The target is a TatD family hydrolase from Enterobacteriaceae.

Target sequence: IFTWLVTTSPKAFQATSHVLKKHNSVLISPGLDPEIVADRFQELEMLLKLIQNVAVVGEVGLDGSKRYSTSYAMQLRVFSEVVRKCHDVGGRVMSIHSRQAVPDVLATLKAFPSHGIPILHWFTGSVTELRDASSQGCWFSIG

Starting nanobody, numbered sequentially along the chain: QVQLQESGGGLVQAGGSLRLSCAASGNIQDFALMGWYRQAPGKEREFVAAIFIFDLTKYADSVKGRFTISRDNAKNTVYLQMNSLKPEDTAVYYCASNTGSYWGQGTQVTVSS

This is the structural model for those sequences.
């Protein structure tokens, strides 16, 4: 039995890992949450380095809602770099934020087919988007 | 520091089976993504199989349907069940933690015709 603890930024990952480094049953993932990408974009390079040495990545992804629309292009660049890195290192399990962005999430995953195991977290897409994601091999979580 | 020890290799006739074991030490971070690789003489090391969290698996096309990776978390041990072995499967097989670049020393599998 284990607990998967996602984090929103590389700095949060490092702090959380330091506090929990002695826990054998907690699996912690580095991420760069699309909701904070505008504020934390400079941490992308750190995230890419961390991905080399972890089994799980997240929270990452895209948020296409109006609240985050001004950063969407930056979100897409970050997510594409993360998925490409996962592909390049042979695959990772990803916790993926896809709010109002499922088509772009799926297109990005398809572009890098050795990315590993994508899990769409808190999926809120349409029935058609659910079918598309499932047919492409995505897993889903709700929380 | 992760320590990985393979066992279960040997000589087997074509069509036979072997089960490789990999005893791992380390924490959940190092054990969460494990794999098997192999290297035949004069060739580059190649991917065979991986097991991720939730026991999700991926296989090289050349072994799909014949090999099965599995894990016993209580024993910190990863297995590779190899069925319908062919002479082309002859290689040294390595267990690896795909995080942190830790490798075992390898176990020889030789498949005779």
């Amino acid at each position: 039995i284990f607990t998967w603890l996602v984090t929103t930024s590389p700095k949060a990952f490092q702090a959380t890992s330091h506090v929990l480094k002695k826990h054998n049953s907690v699996l912690i993932s580095p991420g760069l949450d699309p909701e904070i990408v505008a504020d934390r974009f400079q941490e992308l390079e750190m995230l890419l380095k961390l991905i080399q040495n972890v089994a799980v990545v997240g929270e990452v992804g895209l948020d296409g809602s109006k609240r985050y629309s001004t950063s969407y292009a930056m979100q897409l660049r970050v997510f594409s770099e993360v998925v490409r890195k996962c592909h390049d290192v042979g695959g990772r399990v990803m916790s993926i934020h896809s709010r109002q962005a499922v088509p772009d999430v799926l297109a990005t995953l398809k572009a890098f087919p050795s990315h590993g195991i994508p899990i769409l977290h808190w999926f809120t897409g349409s029935v058609t988007e659910l079918r598309d994601a499932s047919s492409q091999g995505c897993w889903f979580s709700i929380g | 520091q992760v320590q990985l020890q393979e066992s279960g290799g040997g000589l087997v006739q074509a069509g036979g089976s072997l089960r490789l074991s990999c005893a791992a030490s380390g924490n959940i971070q190092d054990f969460a993504l494990m794999g098997w690789y192999r290297q035949a003489p004069g060739k580059e090391r190649e991917f065979v199989a991986a097991i991720f969290i939730f026991d999700l698996t991926k296989y090289a096309d050349s072994v799909k349907g014949r090999f099965t990776i599995s894990r016993d978390n209580a024993k910190n041990t990863v297995y590779l069940q190899m069925n319908s072995l062919k002479p082309e499967d002859t290689a040294v097989y390595y267990c690896a933690s795909n995080t942190g670049s830790y490798w075992g020393q390898g176990t020889q599998v030789t498949v005779s015709s």

All structures and effects on binding are computed, not measured, and reflect a structure prediction model's assessment of the interface.

## Design 1: Q29I

The nanobody's Gln29, in CDR1, rests against target Leu27. With Q29I, the design is predicted to bind worse than the starting sequence, which remains the incumbent. Ile29 keeps that contact and also reaches target Asn24, so the contacts do not explain the decline.

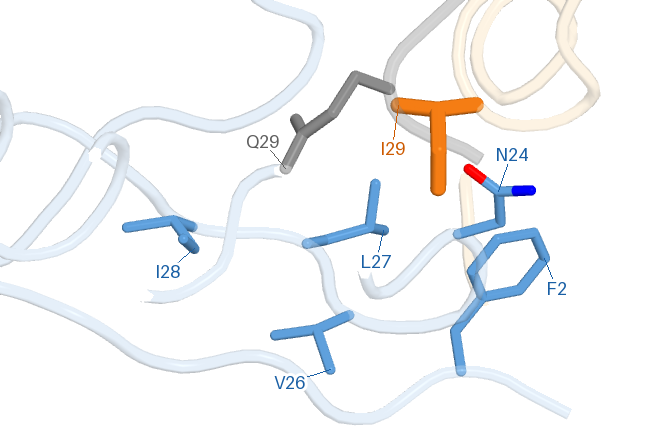
Q29I near target Asn24 and Leu27, with the old side chain gray, the new one orange and target residues blue. Throughout, dashed lines are the polar contacts of just the one model drawn; the discussion ignores those that don't recur across predictions.

## Design 2: L33N, F52H, K58H

Binder Leu33 (CDR1) touches target Ala55 and Arg92. In CDR2, Phe52 touches target Arg92, Val93 and Ile117, and Lys58 meets Gly116 and Ile117. The calculation strongly disfavors the combined substitutions and finds no reliable binding geometry. Polar side chains may suit this largely nonpolar patch poorly, though no single substitution can be blamed.

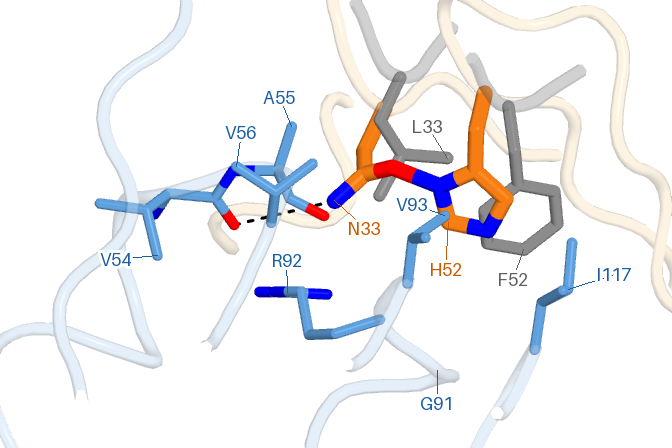
F52H and L33N near target Ala55, Arg92, Val93 and Ile117.

## Design 3: I28K, L33I

In CDR1, Ile28 contacts target Phe2 and Asn24, while Leu33 contacts Ala55 and Arg92. The pair of substitutions is predicted to be harmless, and the incumbent stays. Lys28 makes no lasting contact, but Ile33 keeps both of leucine's partners. As the binder shifts, new contacts from Phe52 and Phe54 may offset those lost.

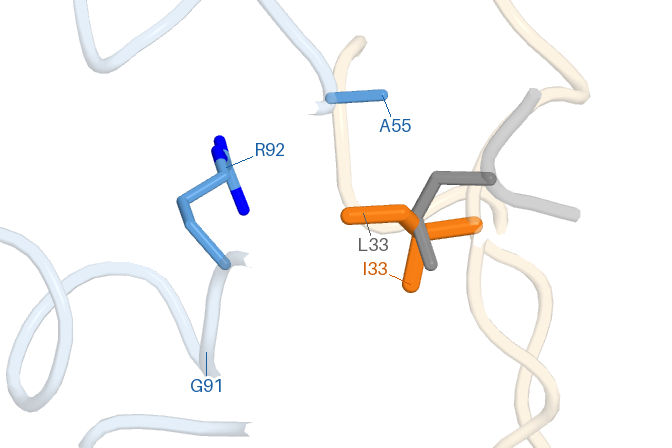
L33I beside target Ala55, Gly91 and Arg92.

## Design 4: Q29L

Leucine replaces binder Gln29, which lies against target Leu27. The modelled interaction gets weaker. Leu29 has no persistent target contact. Since isoleucine also fares worse, extra hydrophobicity appears to be of no use here.

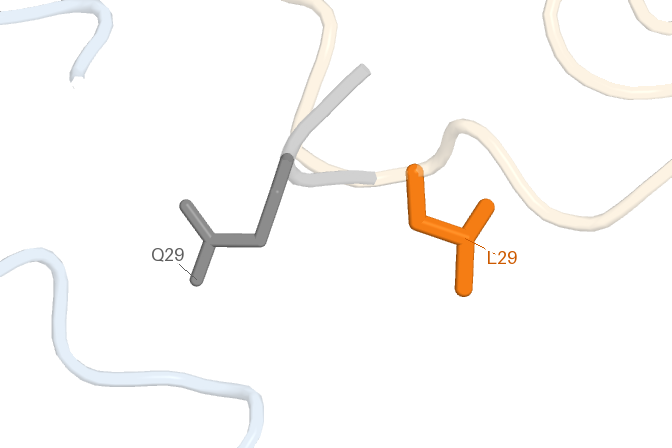
Q29L, with the old binder overlaid on the new pose and no target residue near enough to draw.

## Design 5: F31L, A50H, K58R

Binder Phe31 (CDR1) and Ala50 (CDR2) have no stable target contacts, while Lys58 touches target Gly116 and Ile117. The design is predicted to bind better and becomes the incumbent.

Leu31 stays out of contact. His50 hydrogen-bonds to the target's Gly90 backbone and lies against Gly116 and Ile117. Arg58 hydrogen-bonds to target His115 and the backbones of Pro113 and Gly116, and touches Pro118. The binder shifts, its framework Tyr37 also bonding to the Gly90 backbone, while Gln29 leaves target Leu27. Hydrogen bonds to exposed loop backbone probably drive the gain, although the substitutions' individual shares are unknown.

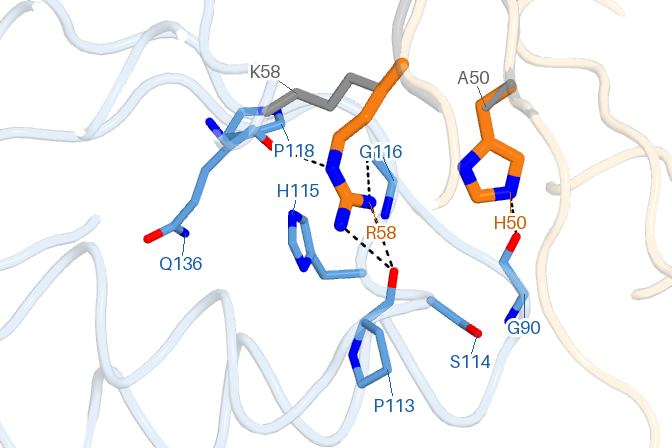
K58R and A50H near target Gly90, Pro113, His115 and Gly116, with the old binder overlaid on the new pose.

## Design 6: I28V, L33Y, N98L

Binder Ile28 now touches target Phe2, and Leu33 sits among Gly91, Arg92, Val93 and Ile117. Asn98, in CDR3, contacts target Ala55 and bonds through its own backbone to Arg92. Together the substitutions are predicted to be very harmful. Val28 retains Phe2 and adds Asn24, Tyr33 trades Ile117 for Ala55, and Leu98 only grazes Arg92. The bulkier ring at 33 or the lost hydrogen bond at 98 could be responsible.

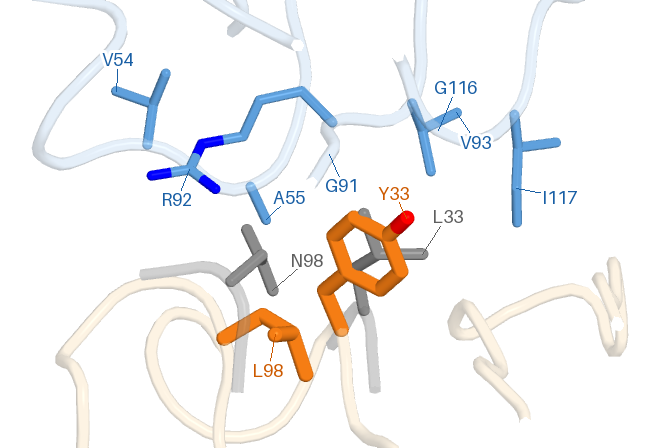
L33Y and N98L near target Ala55, Arg92, Val93 and Ile117.

## Design 7: L33R, H50A, L56I

Binder Leu33 contacts target Gly91 through Val93 and Ile117, His50 bonds to Gly90, and Leu56 (CDR2) touches Ile117, Ile119 and Trp139. Predicted binding is far worse with these substitutions. Arg33 brings positive charge close to target Arg92, Ala50 makes no steady contact, and Ile56 loses Ile119. The pose shifts and binder Tyr37 releases Gly90. Repulsion and lost hydrogen bonds are both plausible causes.

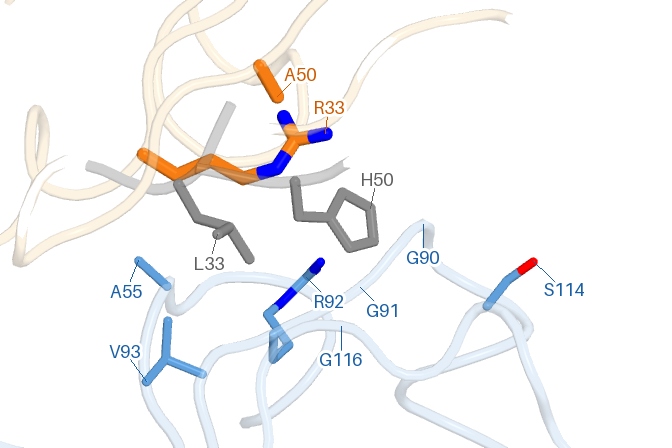
L33R and H50A near target Gly90, Arg92 and Gly116.

## Design 8: I53S

Binder Ile53, in CDR2, touches target Phe2 in the incumbent. I53S is disfavored by the calculation. Ser53 has no lasting contact, and the neighboring Phe54 also loses Phe2, although binder Thr99 gains contacts with target Gly90 and Gly91. Serine is probably too small and polar for this hydrophobic edge.

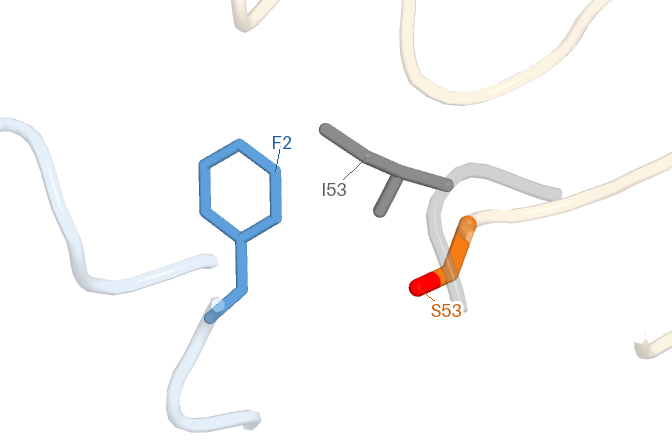
I53S beside target Phe2.

## Design 9: L33R, H50A

These substitutions replace binder Leu33, next to target Arg92 and Val93, and His50, which bonds to Gly90, while leaving Leu56 intact. The modelled interaction gets much weaker. Arg33 bonds to the target's Gly90 backbone but remains near the like-charged Arg92, and both Ala50 and Tyr37 lack contact with Gly90. The large loss in design 7 therefore does not require L56I.

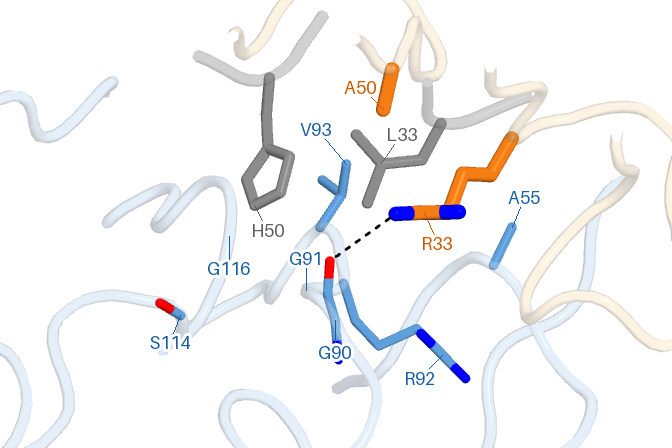
L33R and H50A beside target Gly90, Gly91 and Arg92.

## Design 10: L33D, L56R

Binder Leu33 and Leu56 both touch target Ile117, with Leu33 also meeting Arg92 and Val93, and Leu56 meeting Ile119 and Trp139. Making both charged is predicted to be very harmful, and no dependable pose emerges. Aspartate might in principle pair with target Arg92, but burying charges against these hydrophobic residues likely costs more.

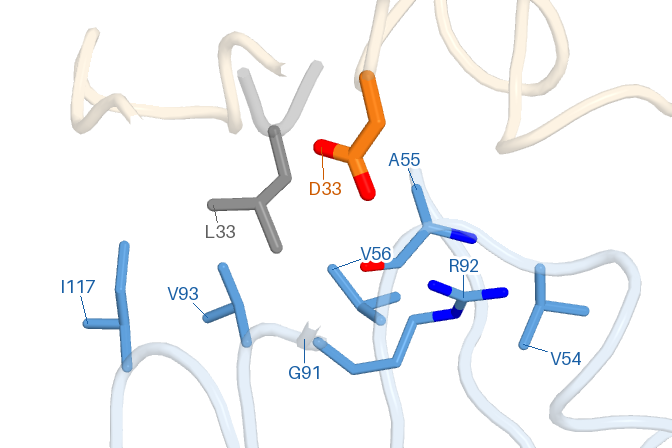
L33D near target Arg92, Val93 and Ile117.

## Design 11: S101G

Binder Ser101, in CDR3, only brushes target Val89. S101G leaves predicted binding about the same and is not carried forward. Gly101 makes no steady contact, consistent with a peripheral position that contributes little.

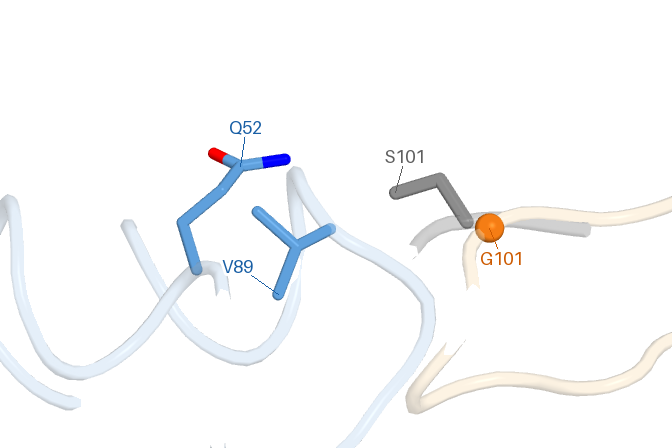
S101G near target Gln52 and Val89.

## Design 12: L33R, R58K

Binder Leu33 lies against target Arg92 and its neighbors, and Arg58 hydrogen-bonds to Pro113, His115 and Gly116. The design is predicted to bind far worse, and the model cannot place it with confidence. His50 is present this time, so keeping it is not enough. Repulsion from target Arg92 and lysine's more limited hydrogen bonding may both matter.

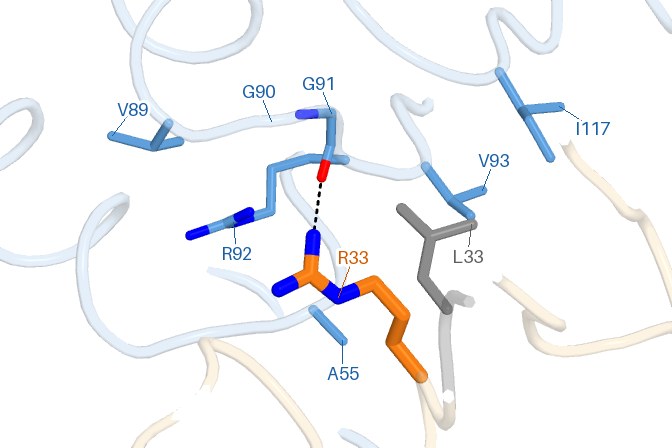
L33R near target Gly90, Arg92 and Val93.

## Design 13: L33V

Only binder Leu33 changes, at its site against target Gly91, Arg92, Val93 and Ile117. The calculation strongly disfavors L33V. Val33 touches only target Ala55, the pose shifts, and binder Tyr37 loses its bond to Gly90. Hydrophobicity alone thus seems insufficient. Isoleucine is tolerated in design 3, in an earlier pose, which suggests that valine is too short.

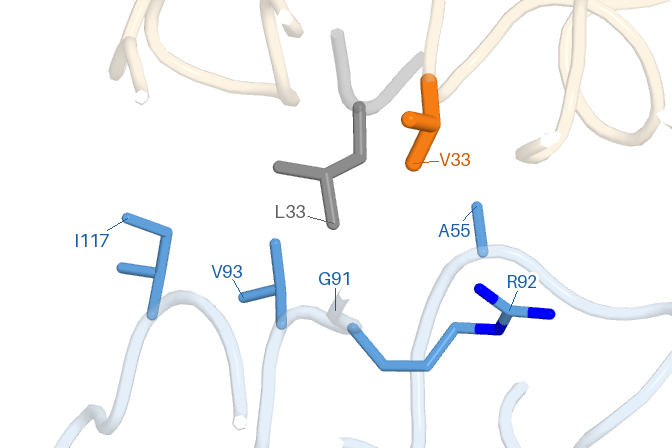
L33V near target Ala55, Arg92, Val93 and Ile117.

## Design 14: L33R, H50A, R58K

This design replaces binder Leu33, beside target Arg92, along with His50 and Arg58, which bond to the target's Gly90 and Pro113–Gly116 loops. The modelled interaction is much weaker. Arg33 bonds to Gly90 but again approaches Arg92, and Ala50 is out of contact. Lys58 touches target Gly116 and Ile117 without arginine's hydrogen bonds. Losing the polar network of design 5 probably compounds the charge conflict.

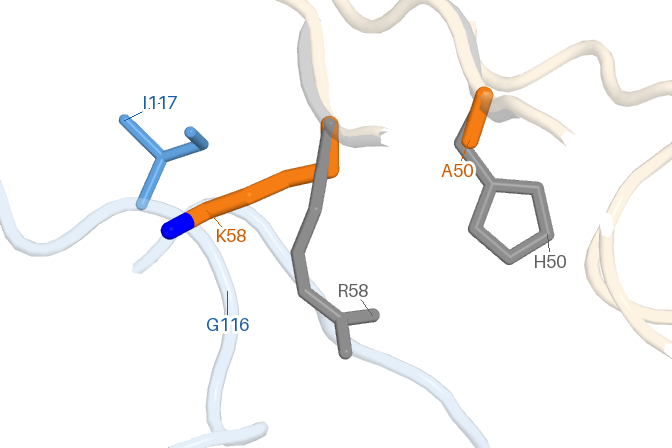
R58K and H50A with target Gly116 and Ile117, the old binder overlaid on the new pose.

## Design 15: F52G, I53L

In the incumbent's CDR2, Phe52 contacts target Leu27, Val56 and Val93, while Ile53 touches Phe2. The two substitutions are predicted to be helpful, and this design becomes the incumbent.

Gly52 only skims target Val93 and Ile117, but Leu53 now lies against Trp4, Leu27 and Val93. Binder Phe47 gains target Pro113, and His50 gains Ser114. Removing the ring may let leucine reach the hydrophobic strands and the binder settle closer, though neither substitution is tested alone.

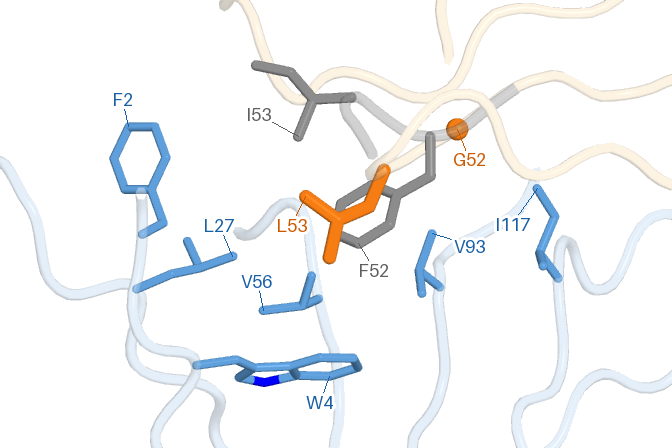
F52G and I53L near target Trp4, Leu27, Val56 and Val93.

## Design 16: N98D

Binder Asn98 now touches target Gly90 and Arg92 and hydrogen-bonds to the Gly91 backbone. With N98D, the nanobody is predicted to bind far worse. It adopts a different pose, in which Asp98 only grazes target Asn53. Aspartate cannot donate a side-chain hydrogen bond to a backbone carbonyl, which may outweigh any attraction to target Arg92.

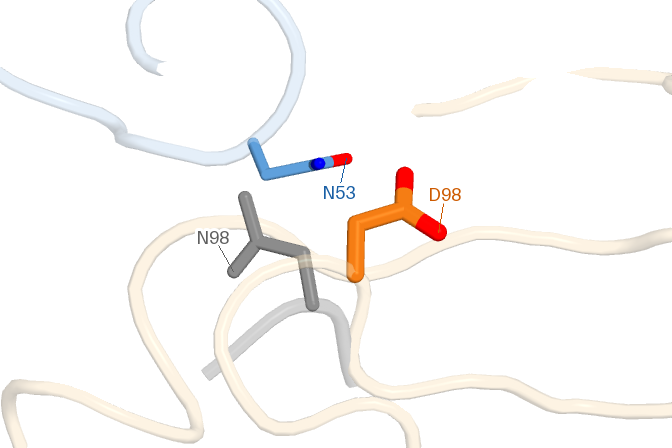
N98D near target Asn53, with the old binder overlaid on the new pose.

## Design 17: T57V

Binder Thr57, in CDR2, hydrogen-bonds through its backbone to target Trp139. T57V is predicted to be harmless, and the incumbent keeps threonine. Val57 makes the same bond, as expected for an interaction that does not use the side chain.

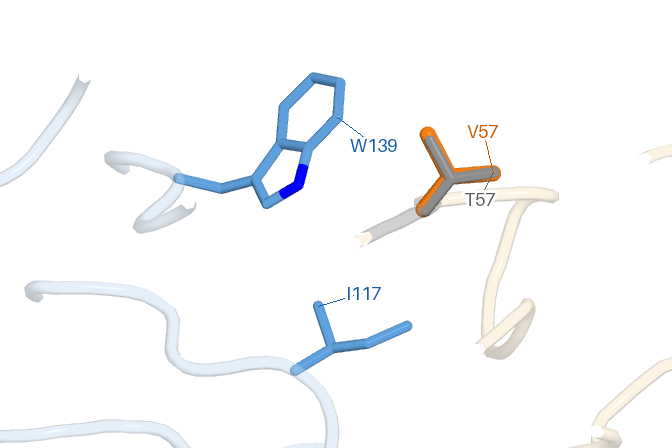
T57V near target Ile117 and Trp139.

## Design 18: T99P

Binder Thr99, in CDR3, has no persistent target contact. T99P is favored by the calculation and is carried forward. Pro99 nestles against target Asn53, Val54 and Ala55, while binder Asn98 moves its hydrogen bond from the Gly91 backbone to that of Gly90. Proline probably adds nonpolar contact and may also stiffen the loop.

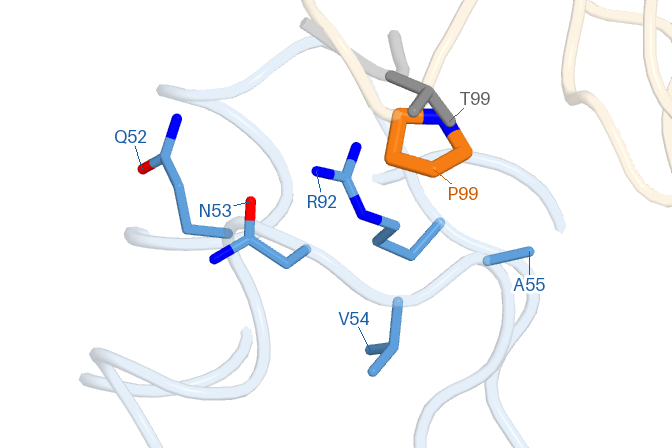
T99P beside target Asn53, Val54 and Ala55.

## What the predictions favor

Design 18 is the best overall, carrying F31L, A50H, F52G, I53L, K58R and T99P. It is predicted to bind far better than the starting nanobody, with a confidently modelled interface.

Final sequence: QVQLQESGGGLVQAGGSLRLSCAASGNIQDLALMGWYRQAPGKEREFVAHIGLFDLTRYADSVKGRFTISRDNAKNTVYLQMNSLKPEDTAVYYCASNPGSYWGQGTQVTVSS

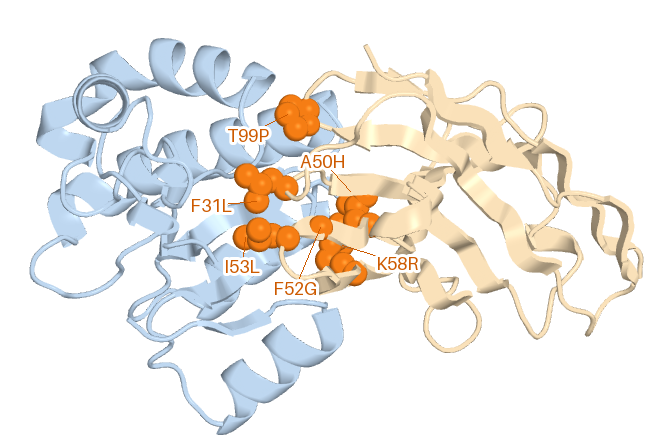
The final complex, with the target pale blue, the binder pale orange and side chains that differ from the start as orange spheres.

The predictions favor hydrophobic side chains of the right shape against the target's strands. Binder Leu33 sits by target Arg92, Leu53 (paired with glycine at 52) meets Trp4, Leu27 and Val93, and Leu56 covers Ile117, Ile119 and Trp139. Proline at binder position 99 extends the contact to target Asn53 through Ala55.

Against the target's loops, they favor hydrogen-bond donors. Binder Tyr37, His50 and Asn98 converge on the Gly90 backbone, and Arg58 engages Pro113, His115 and Gly116. Binder positions 57 and 101 tolerate the changes tried.

The calculations argue against valine at binder position 33, serine at 53, aspartate at 98, and isoleucine or leucine at 29. Designs with a charged, polar or aromatic residue at 33, or without His50 or Arg58 once these are in place, are also disfavored, though those changes are only seen in combination.